Variants of an antibody Fv against a HicB-like antitoxin

The starting design is an antibody Fv modelled across two neighbouring surfaces of its target, a bacterial HicB-like antitoxin domain-containing protein. The heavy chain lies against strands and a loop, and the light chain against a helix and the loop beyond it. Nothing here is measured in a laboratory: the structures are predicted, and each effect is judged from the computed interface.

Target sequence: MSKLLKYTVILEKGTSSYGAYVPDLPGCVAVGETKEEVLQLIQEAISFHLEDLQESGQPIPQPTSTSEIVTLSI

Starting design: VH: QVQLVQSGAEVKKPGASVKVSCKAFGYTFTDYMMHWVRQAPGQGLEWVGWIFIILGVTNYAQKFQGRVTMTRDTSISTAYMELSRLRSDDTAVYYCAREDISPYKLDIWGQGTMVTVSS VL: DIQMTQSPSSVSASVGDRVTIACRASESVSRRFNWYQQRPGKAPQLLIYAASNLESGVPSRFSGSGSGTDFTLTINSLQPEDFATYYCQQNLHSPLTFGGGTKLEIK

Backbone model:
């Protein structure tokens, strides 16, 4: 029985590609040509990072970052 | 060829700032992380921090937090490290090093920039 | 912070010898562990990544082993160009940390 963890991913379009970063897992990043590709790559990177942490015997960092959309009239 | 070329040696007084540049050649600059590592004379290697080039996100070793700033200019494939409020124990060779995102390795290093802090 | 303890701090050996360098992490780093070679006056160069993988262009006389806390670098049939300082490094935990180095001197 697996536990579902939800990490916030910051995704940003660059000039010709996309980058993704995970605030709660520093150094866990991905680069891809499309939004869909980078989202797949960051999911894989998170999984590998968590496997490495589990093998070390360290607690898995719990997700603490969130995102919110704030609408402003200007 | 893949290489990193750093700016020249600097001599600074205590309290000053220094900005070291690292220009990348022969690869897609935005696909990688850039690390900064320093080495005091006769000493070992010390990690300063990294910058994720495409996003500009940074992570610094705690001892440098508040004194170091890492930036980049993707239009000229150049990374920068600025260290402020210099003191004599900041005297070191400063290296930039590219990290391949998978598998986490510092595979290409710049030639180093000597920063000397003396009164 | 993860302390990386290298031993010995220096070693003298002859061309053709087998040399083993040890590195111990204060906490497990799994296989998130690299070896670097630094010749005098030069930048470090990557030798081994992920504990045991030989970087492209590195001679096969170099090998790495270990996982968790105990790691070794072995040089089989030492050559004159292997005179250098060797550093271990972990990259699982922030801050990234290096060992204190092992200076290899040729007799």
């Amino acid at each position: 029985m697996s536990k579902l963890l939800k990490y916030t991913v910051i995704l940003e379009k660059g000039t010709s590609s996309y980058g993704a970063y995970v605030p709660d897992l520093p150094g866990c990043v991905a680069v891809g040509e499309t939004k869909e590709e980078v989202l797949q790559l960051i999911q894989e990177a998170i999984s590998f990072h968590l496997e490495d942490l589990q093998e070390s015997g360290q607690p898995i960092p719990q997700p603490t970052s969130t995102s919110e959309i704030v609408t402003l009239s200007i | 060829q893949v290489q990193l070329v750093q700016s020249g040696a600097e001599v600074k007084k205590p309290g000053a700032s220094v900005k070291v540049s690292c220009k990348a050649f022969g690869y897609t600059f935005t696909d990688y992380m850039m690390h900064w590592v320093r080495q005091a004379p006769g000493q070992g290697l010390e990690w300063v921090g990294w910058i994720f080039i495409i996003l500009g996100v940074t992570n610094y070793a705690q001892k440098f937090q508040g004194r170091v700033t890492m930036t980049r200019d993707t239009s000229i494939s150049t990374a920068y490290m600025e260290l402020s409020r210099l003191r004599s124990d900041d005297t070191a060779v400063y290296y930039c090093a590219r990290e391949d995102i998978s598998p986490y390795k510092l595979d290409i290093w710049g030639q180093g920039t000597m920063v000397t802090v003396s009164s | 912070d993860i302390q990386m303890t290298q031993s010995p701090s220096s070693v003298s050996a002859s061309v053709g010898d087998r040399v083993t360098i040890a590195c111990r992490a204060s906490e497990s780093v799994s296989r998130r562990f690299n070896w670097y070679q630094q010749r005098p006056g030069k930048a470090p160069q990557l030798l081994i990544y992920a504990a045991s993988n030989l970087e492209s262009g590195v001679p096969s006389r170099f090998s790495g082993s270990g996982s968790g806390t105990d790691f070794t670098l072995t040089i089989n049939s030492l050559q004159p160009e292997d005179f250098a300082t060797y550093y271990c490094q972990q990259n699982l935990h922030s801050p990234l940390t290096f060992g204190g180095g092992t200076k290899l001197e040729i007799k």

Residues are numbered sequentially along each chain. Heavy-chain Met33, Phe52 and Ile101 gather around target Val29, with the latter two also reaching Val31. Heavy-chain Ile54, Leu55 and Val57 cover the target strand from Tyr18 to Tyr21, and heavy-chain Trp50 rests on target Pro26 and Gly27. The other side is more polar. Light-chain Glu27 and Ser30 hydrogen-bond to target Gln58 and Glu55 respectively, while light-chain Arg32 and Leu92 meet at target Asp52. Each mutant is compared with the parent sequence, meaning the best design up to that point.

Light-chain L92R, in CDR-L3, gives a poorer predicted binder. The leucine lies against Asp52 and Leu53 of the target helix, whereas the arginine mutant cannot be placed reliably, so its contacts are unknown. Arginine might seem a good partner for an aspartate, but giving up the nonpolar packing plausibly costs more.

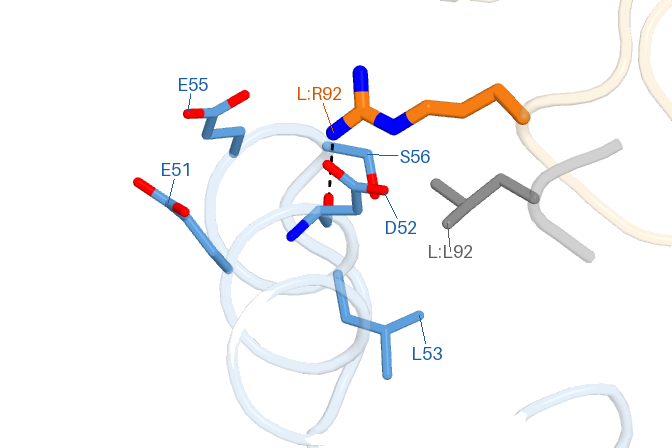
Light-chain L92R, with the old side chain in gray, the new one in orange, and target residues including Asp52, Leu53 and Ser56 in blue. Each close-up shows one of several predicted models, with close polar atoms joined by dashes; the text goes by what most predictions agree on, which may be fewer bonds.

For light-chain R32N, in CDR-L1, the predicted effect is negative. The arginine leans on target Asp52 and forms a salt bridge with it. The mutant's pose is too uncertain to read, but asparagine is short and neutral, and loss of the charge pair is a likely cause.

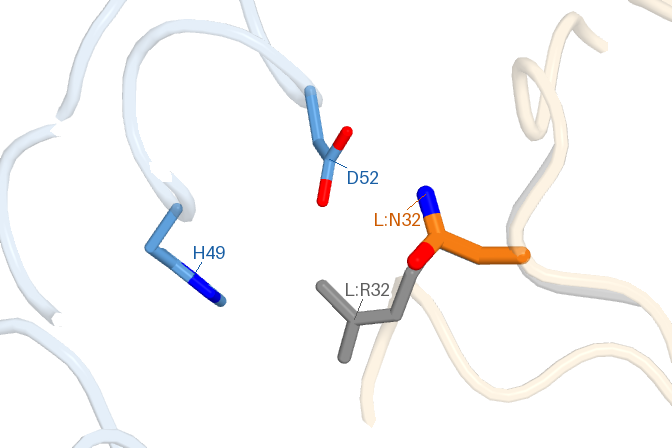
Light-chain R32N, laid onto the parent's pose, beside target His49 and Asp52.

Heavy-chain T30M, in CDR-H1, leaves the prediction about the same and is not kept. Threonine and methionine both only graze target Val31, so the longer side chain appears to find nothing new to cover.

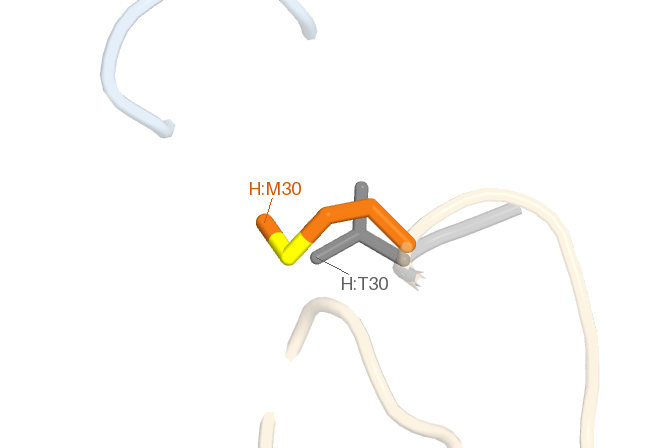
Heavy-chain T30M, with no target residue close enough to be drawn.

With light-chain S94Y, in CDR-L3, the Fv is a better predicted binder. Serine has no consistent contact with the target, while tyrosine reaches Pro26 in the target loop. An aromatic face pairs well with a proline ring, which may account for the gain. Light-chain Arg32 also acquires a hydrogen bond to target His49. This mutant becomes the parent sequence.

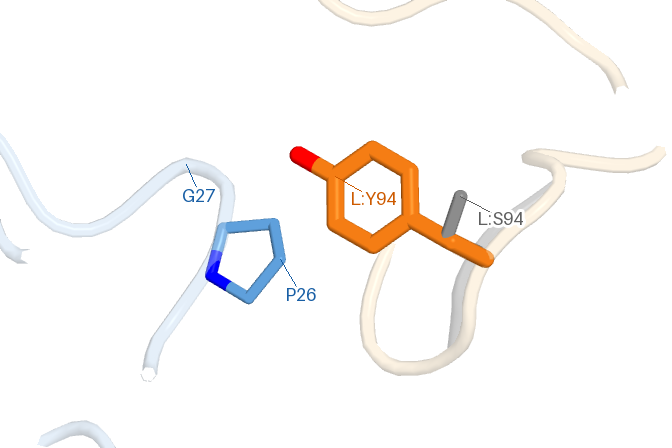
Light-chain S94Y beside target Pro26 and Gly27.

Light-chain S28D, in CDR-L1, has a negative predicted effect. Both side chains sit against target Ser56, so the contacts alone do not explain the result. One possibility is that the added carboxylate is unwelcome beside an acidic helix, with target Glu55 nearby.

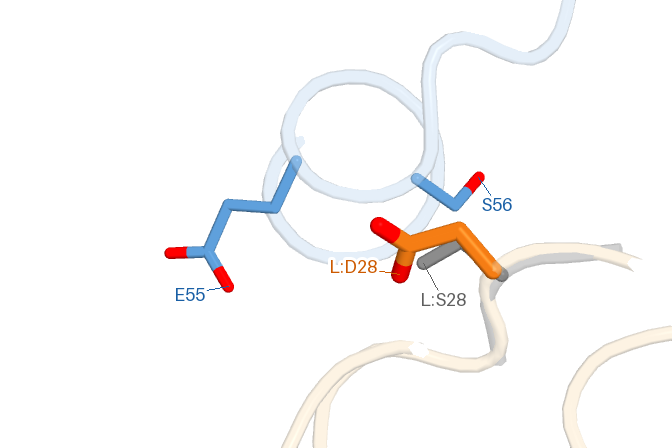
Light-chain S28D beside target Glu55 and Ser56.

The light-chain S30R mutant, in the same loop, is a poorer predicted binder. Serine hydrogen-bonds to target Glu55, whereas arginine lies along both Asp52 and Glu55 and forms salt bridges with them. These apparently richer contacts do not account for the decline. The cost of ordering and desolvating a long charged side chain may outweigh them, especially as light-chain Arg32 already pairs with target Asp52.

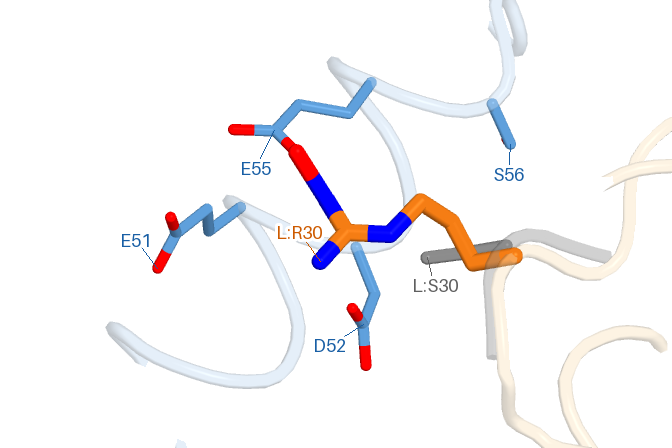
Light-chain S30R with target Glu51, Asp52, Glu55 and Ser56.

The predicted effect of light-chain H93L, in CDR-L3, is positive. Leucine rests against target Gln58 just as histidine does, but neighbouring light-chain Tyr94 now covers target Gly27 as well as Pro26. The benefit may therefore be partly indirect, with the nonpolar replacement helping the loop to settle. It joins S94Y in the parent sequence.

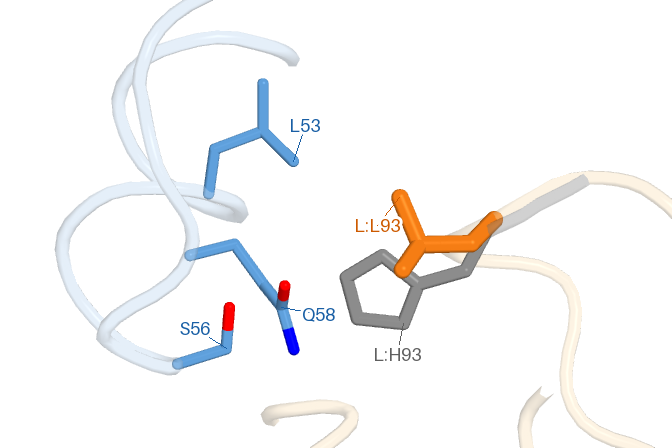
Light-chain H93L with target Leu53, Ser56 and Gln58.

Light-chain V29I, in CDR-L1, is neutral in the prediction. Either residue makes only glancing contact with target Ser56. Backbone hydrogen bonds appear from light-chain Ser28 to target Gln58 and from light-chain Ser30 to target Ser56, but they bring no clear advantage, and valine stays.

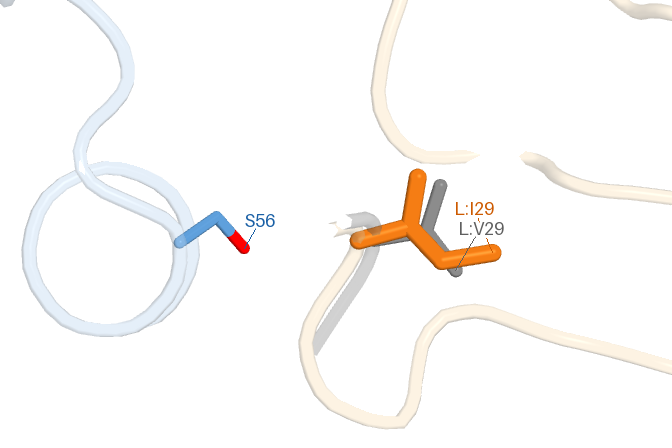
Light-chain V29I beside target Ser56.

Heavy-chain S102R, in CDR-H3, yields a better predicted binder. Where serine has no stable partner, arginine extends to Phe48 on the target helix. Its long chain and flat guanidinium group are well suited to an aromatic ring, and since no salt bridge is seen, this packing is the likelier source of the gain. The parent sequence now carries this replacement along with light-chain H93L and S94Y.

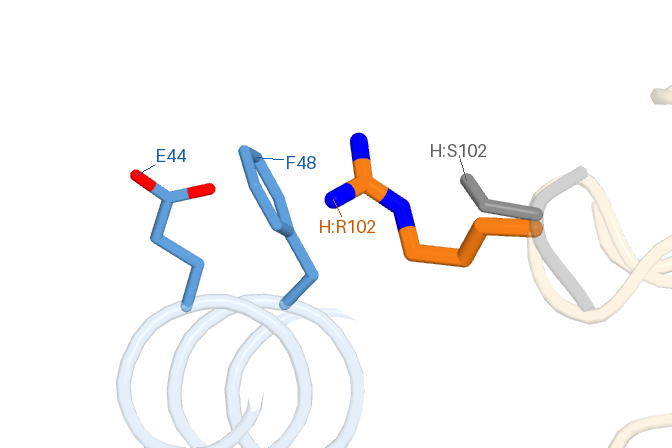
Heavy-chain S102R with target Glu44 and Phe48.

For heavy-chain F52Y, in CDR-H2, the predicted effect is strongly negative. In the parent, phenylalanine covers target Val29 and Val31. Tyrosine keeps both, touches target Tyr21 and hydrogen-bonds to the backbone of target Ala30. However, heavy-chain Ile54 loses target Val31, and heavy-chain Leu55 loses target Gly19 and Ala20. Making room for a single hydroxyl seems to disturb the fit of the surrounding loop.

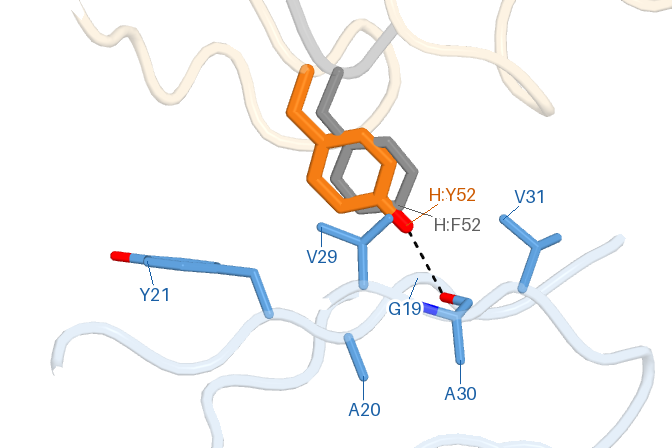
Heavy-chain F52Y among target residues including Tyr21, Val29, Ala30 and Val31.

Light-chain V29I, now made in the parent containing heavy-chain Arg102, again leaves the prediction essentially unchanged. Like valine, isoleucine only brushes target Ser56. The same two backbone hydrogen bonds appear, and heavy-chain Ile54 gains contact with target Gly14, but the replacement is not carried forward.

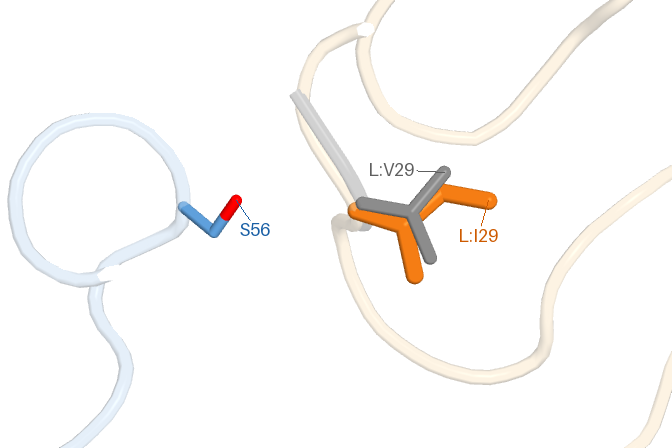
Light-chain V29I in this parent, next to target Ser56.

Light-chain S28Q makes no appreciable difference to predicted binding and is set aside. Glutamine keeps the serine's contact with target Ser56, while light-chain Ser30 gains a backbone hydrogen bond to that residue and heavy-chain Ile54 reaches target Gly14. Tolerance of a larger neutral side chain suggests that the trouble with aspartate here is its charge.

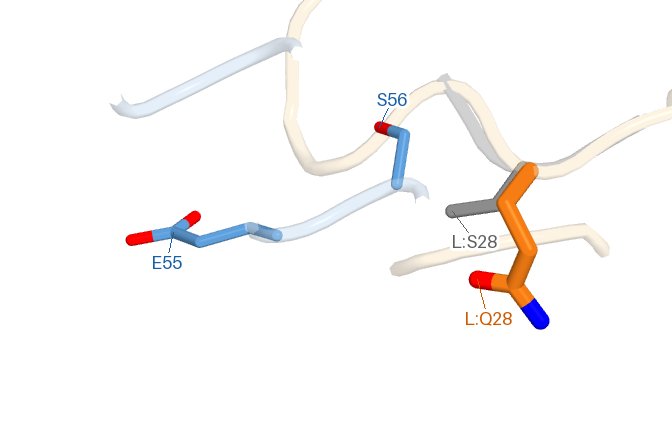
Light-chain S28Q beside target Glu55 and Ser56.

The heavy-chain D31S mutant, in CDR-H1, is predicted to bind about as well as the parent, which is retained. Both residues merely skim target Val31, and the negative charge at this edge position seems to matter little.

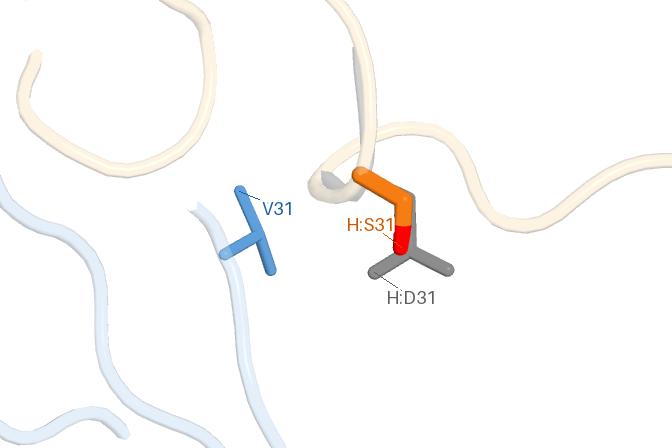
Heavy-chain D31S beside target Val31.

Light-chain L92D produces a far poorer predicted binder. The leucine's packing against target Asp52 and Leu53 gives way to a hydrogen bond with target Ser56, and the new carboxylate sits close to that of Asp52. Light-chain Ser30 also loses its bond to target Glu55, and heavy-chain Trp50 loses target Pro26. Repulsion probably compounds the lost packing. Since both charges fare worse than leucine, the position appears to prefer a nonpolar residue.

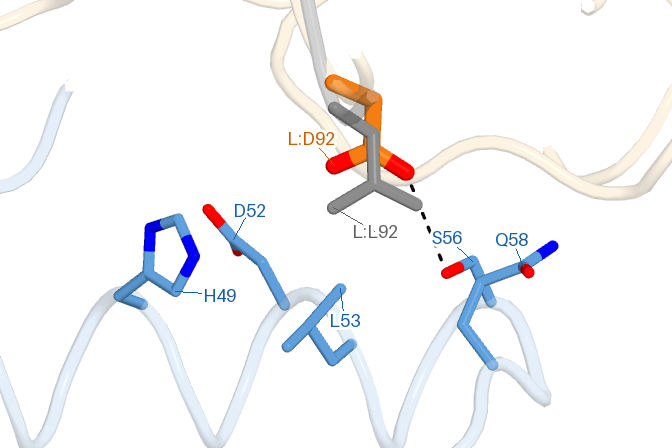
Light-chain L92D among target residues including Asp52, Leu53 and Ser56.

With heavy-chain D31H, the predicted effect is negligible. Histidine makes fuller contact with target Val31 than aspartate does and hydrogen-bonds to target Glu33. At the rim of an interface such a bond may do little more than replace one to water. The parent keeps its aspartate.

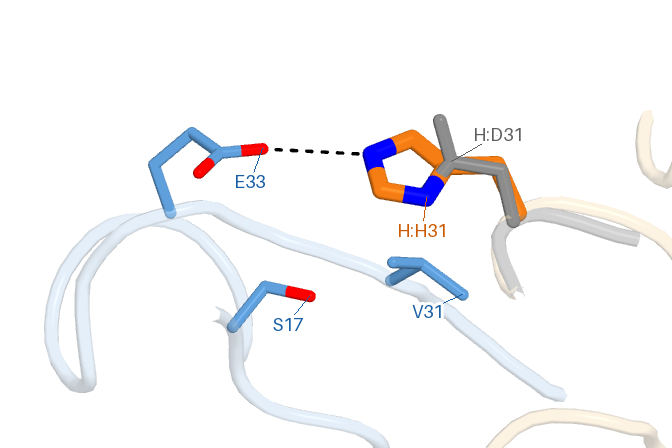
Heavy-chain D31H with target Ser17, Val31 and Glu33.

The heavy-chain F52I mutant is a much poorer predicted binder. Isoleucine touches target Tyr21 and Val29 but lacks the phenylalanine's contact with Val31, and heavy-chain Trp50 comes away from target Pro26 and Gly27. Hydrophobicity alone seems insufficient. Taken with the tyrosine mutant, this suggests a site fitted to a flat ring with no polar tip.

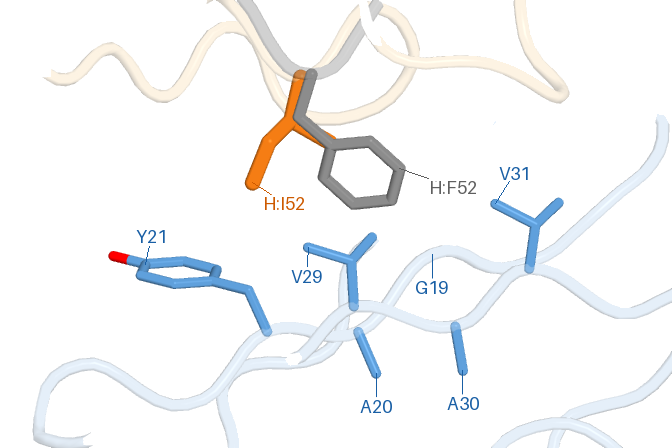
Heavy-chain F52I among target residues including Tyr21, Val29 and Val31.

Heavy-chain V57L, in CDR-H2, comes out about level with the parent and is not adopted. Both side chains rest on target Tyr21. Heavy-chain Phe52 gains target Gly19, while heavy-chain Trp50 and Leu55 lose target Pro26 and Ala20 respectively, shifts that may roughly cancel.

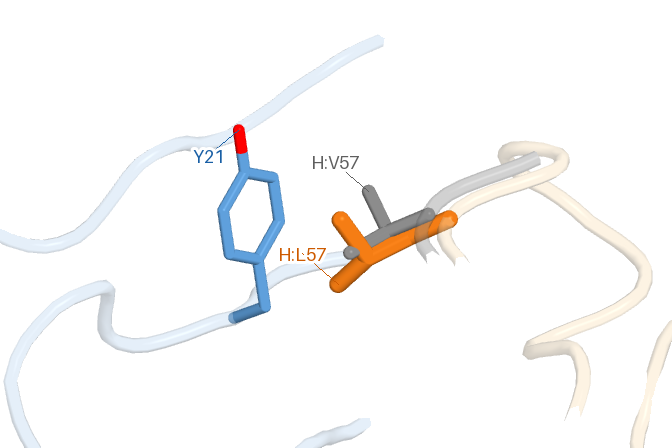
Heavy-chain V57L beside target Tyr21.

Heavy-chain T30I has no clear predicted effect, and threonine stays. Isoleucine keeps the faint contact with target Val31 and adds an equally faint one with target Ser17. As with methionine, the position seems too peripheral for extra nonpolar surface to help.

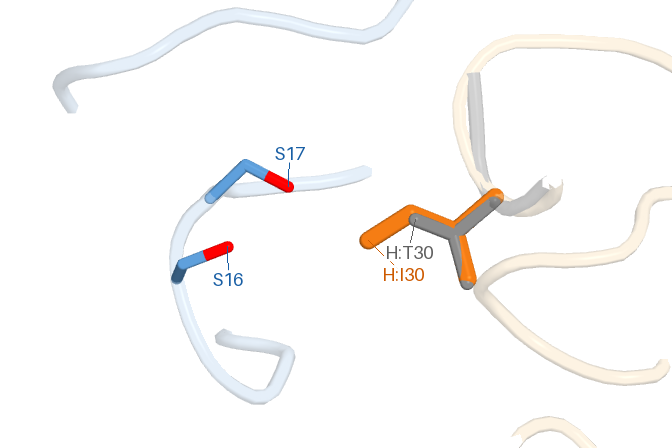
Heavy-chain T30I beside target Ser16 and Ser17.

The best design of the series combines heavy-chain S102R with light-chain H93L and S94Y. It is a far better predicted binder than the starting design, and its interface is modelled with confidence.

Final design: VH: QVQLVQSGAEVKKPGASVKVSCKAFGYTFTDYMMHWVRQAPGQGLEWVGWIFIILGVTNYAQKFQGRVTMTRDTSISTAYMELSRLRSDDTAVYYCAREDIRPYKLDIWGQGTMVTVSS VL: DIQMTQSPSSVSASVGDRVTIACRASESVSRRFNWYQQRPGKAPQLLIYAASNLESGVPSRFSGSGSGTDFTLTINSLQPEDFATYYCQQNLLYPLTFGGGTKLEIK

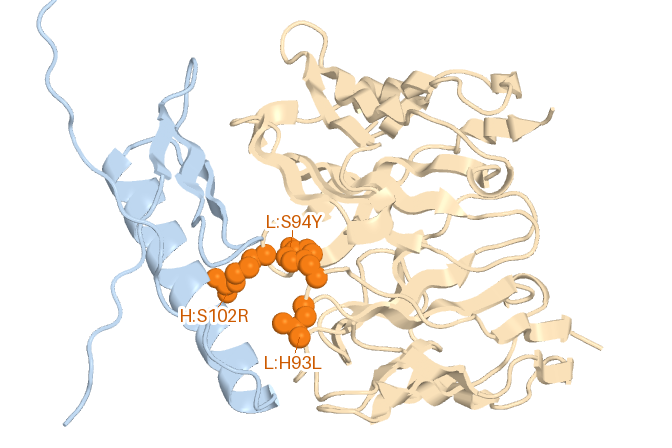
The whole final complex, with the target in pale blue, the binder in pale orange, and the side chains that differ from the start as orange spheres.

Against this target, the predictions favor a closely fitted nonpolar cover over the strands, around target Tyr21, Val29 and Val31. Heavy-chain position 52 does much better with phenylalanine than with tyrosine or isoleucine. Heavy-chain Met33, Trp50, Ile54, Leu55 and Ile101 complete that surface in the model, although no mutant tests them. On the helix, the favored arrangement is light-chain Arg32 paired with target Asp52, a small hydrogen-bonding serine at light-chain 30, and leucine at light-chain 92. The predictions also reward leucine at light-chain 93, tyrosine at light-chain 94 over target Pro26 and Gly27, and a long arginine at heavy-chain 102 reaching target Phe48.

They disfavor either charge at light-chain 92, aspartate at light-chain 28, and arginine at light-chain 30, however inviting the acidic helix looks. Heavy-chain 30, 31 and 57 and light-chain 29 accept the replacements tried but gain nothing clear from them. Added hydrogen bonds and salt bridges are an unreliable guide here, and predicted binding improves where packing is extended while the existing fit is preserved.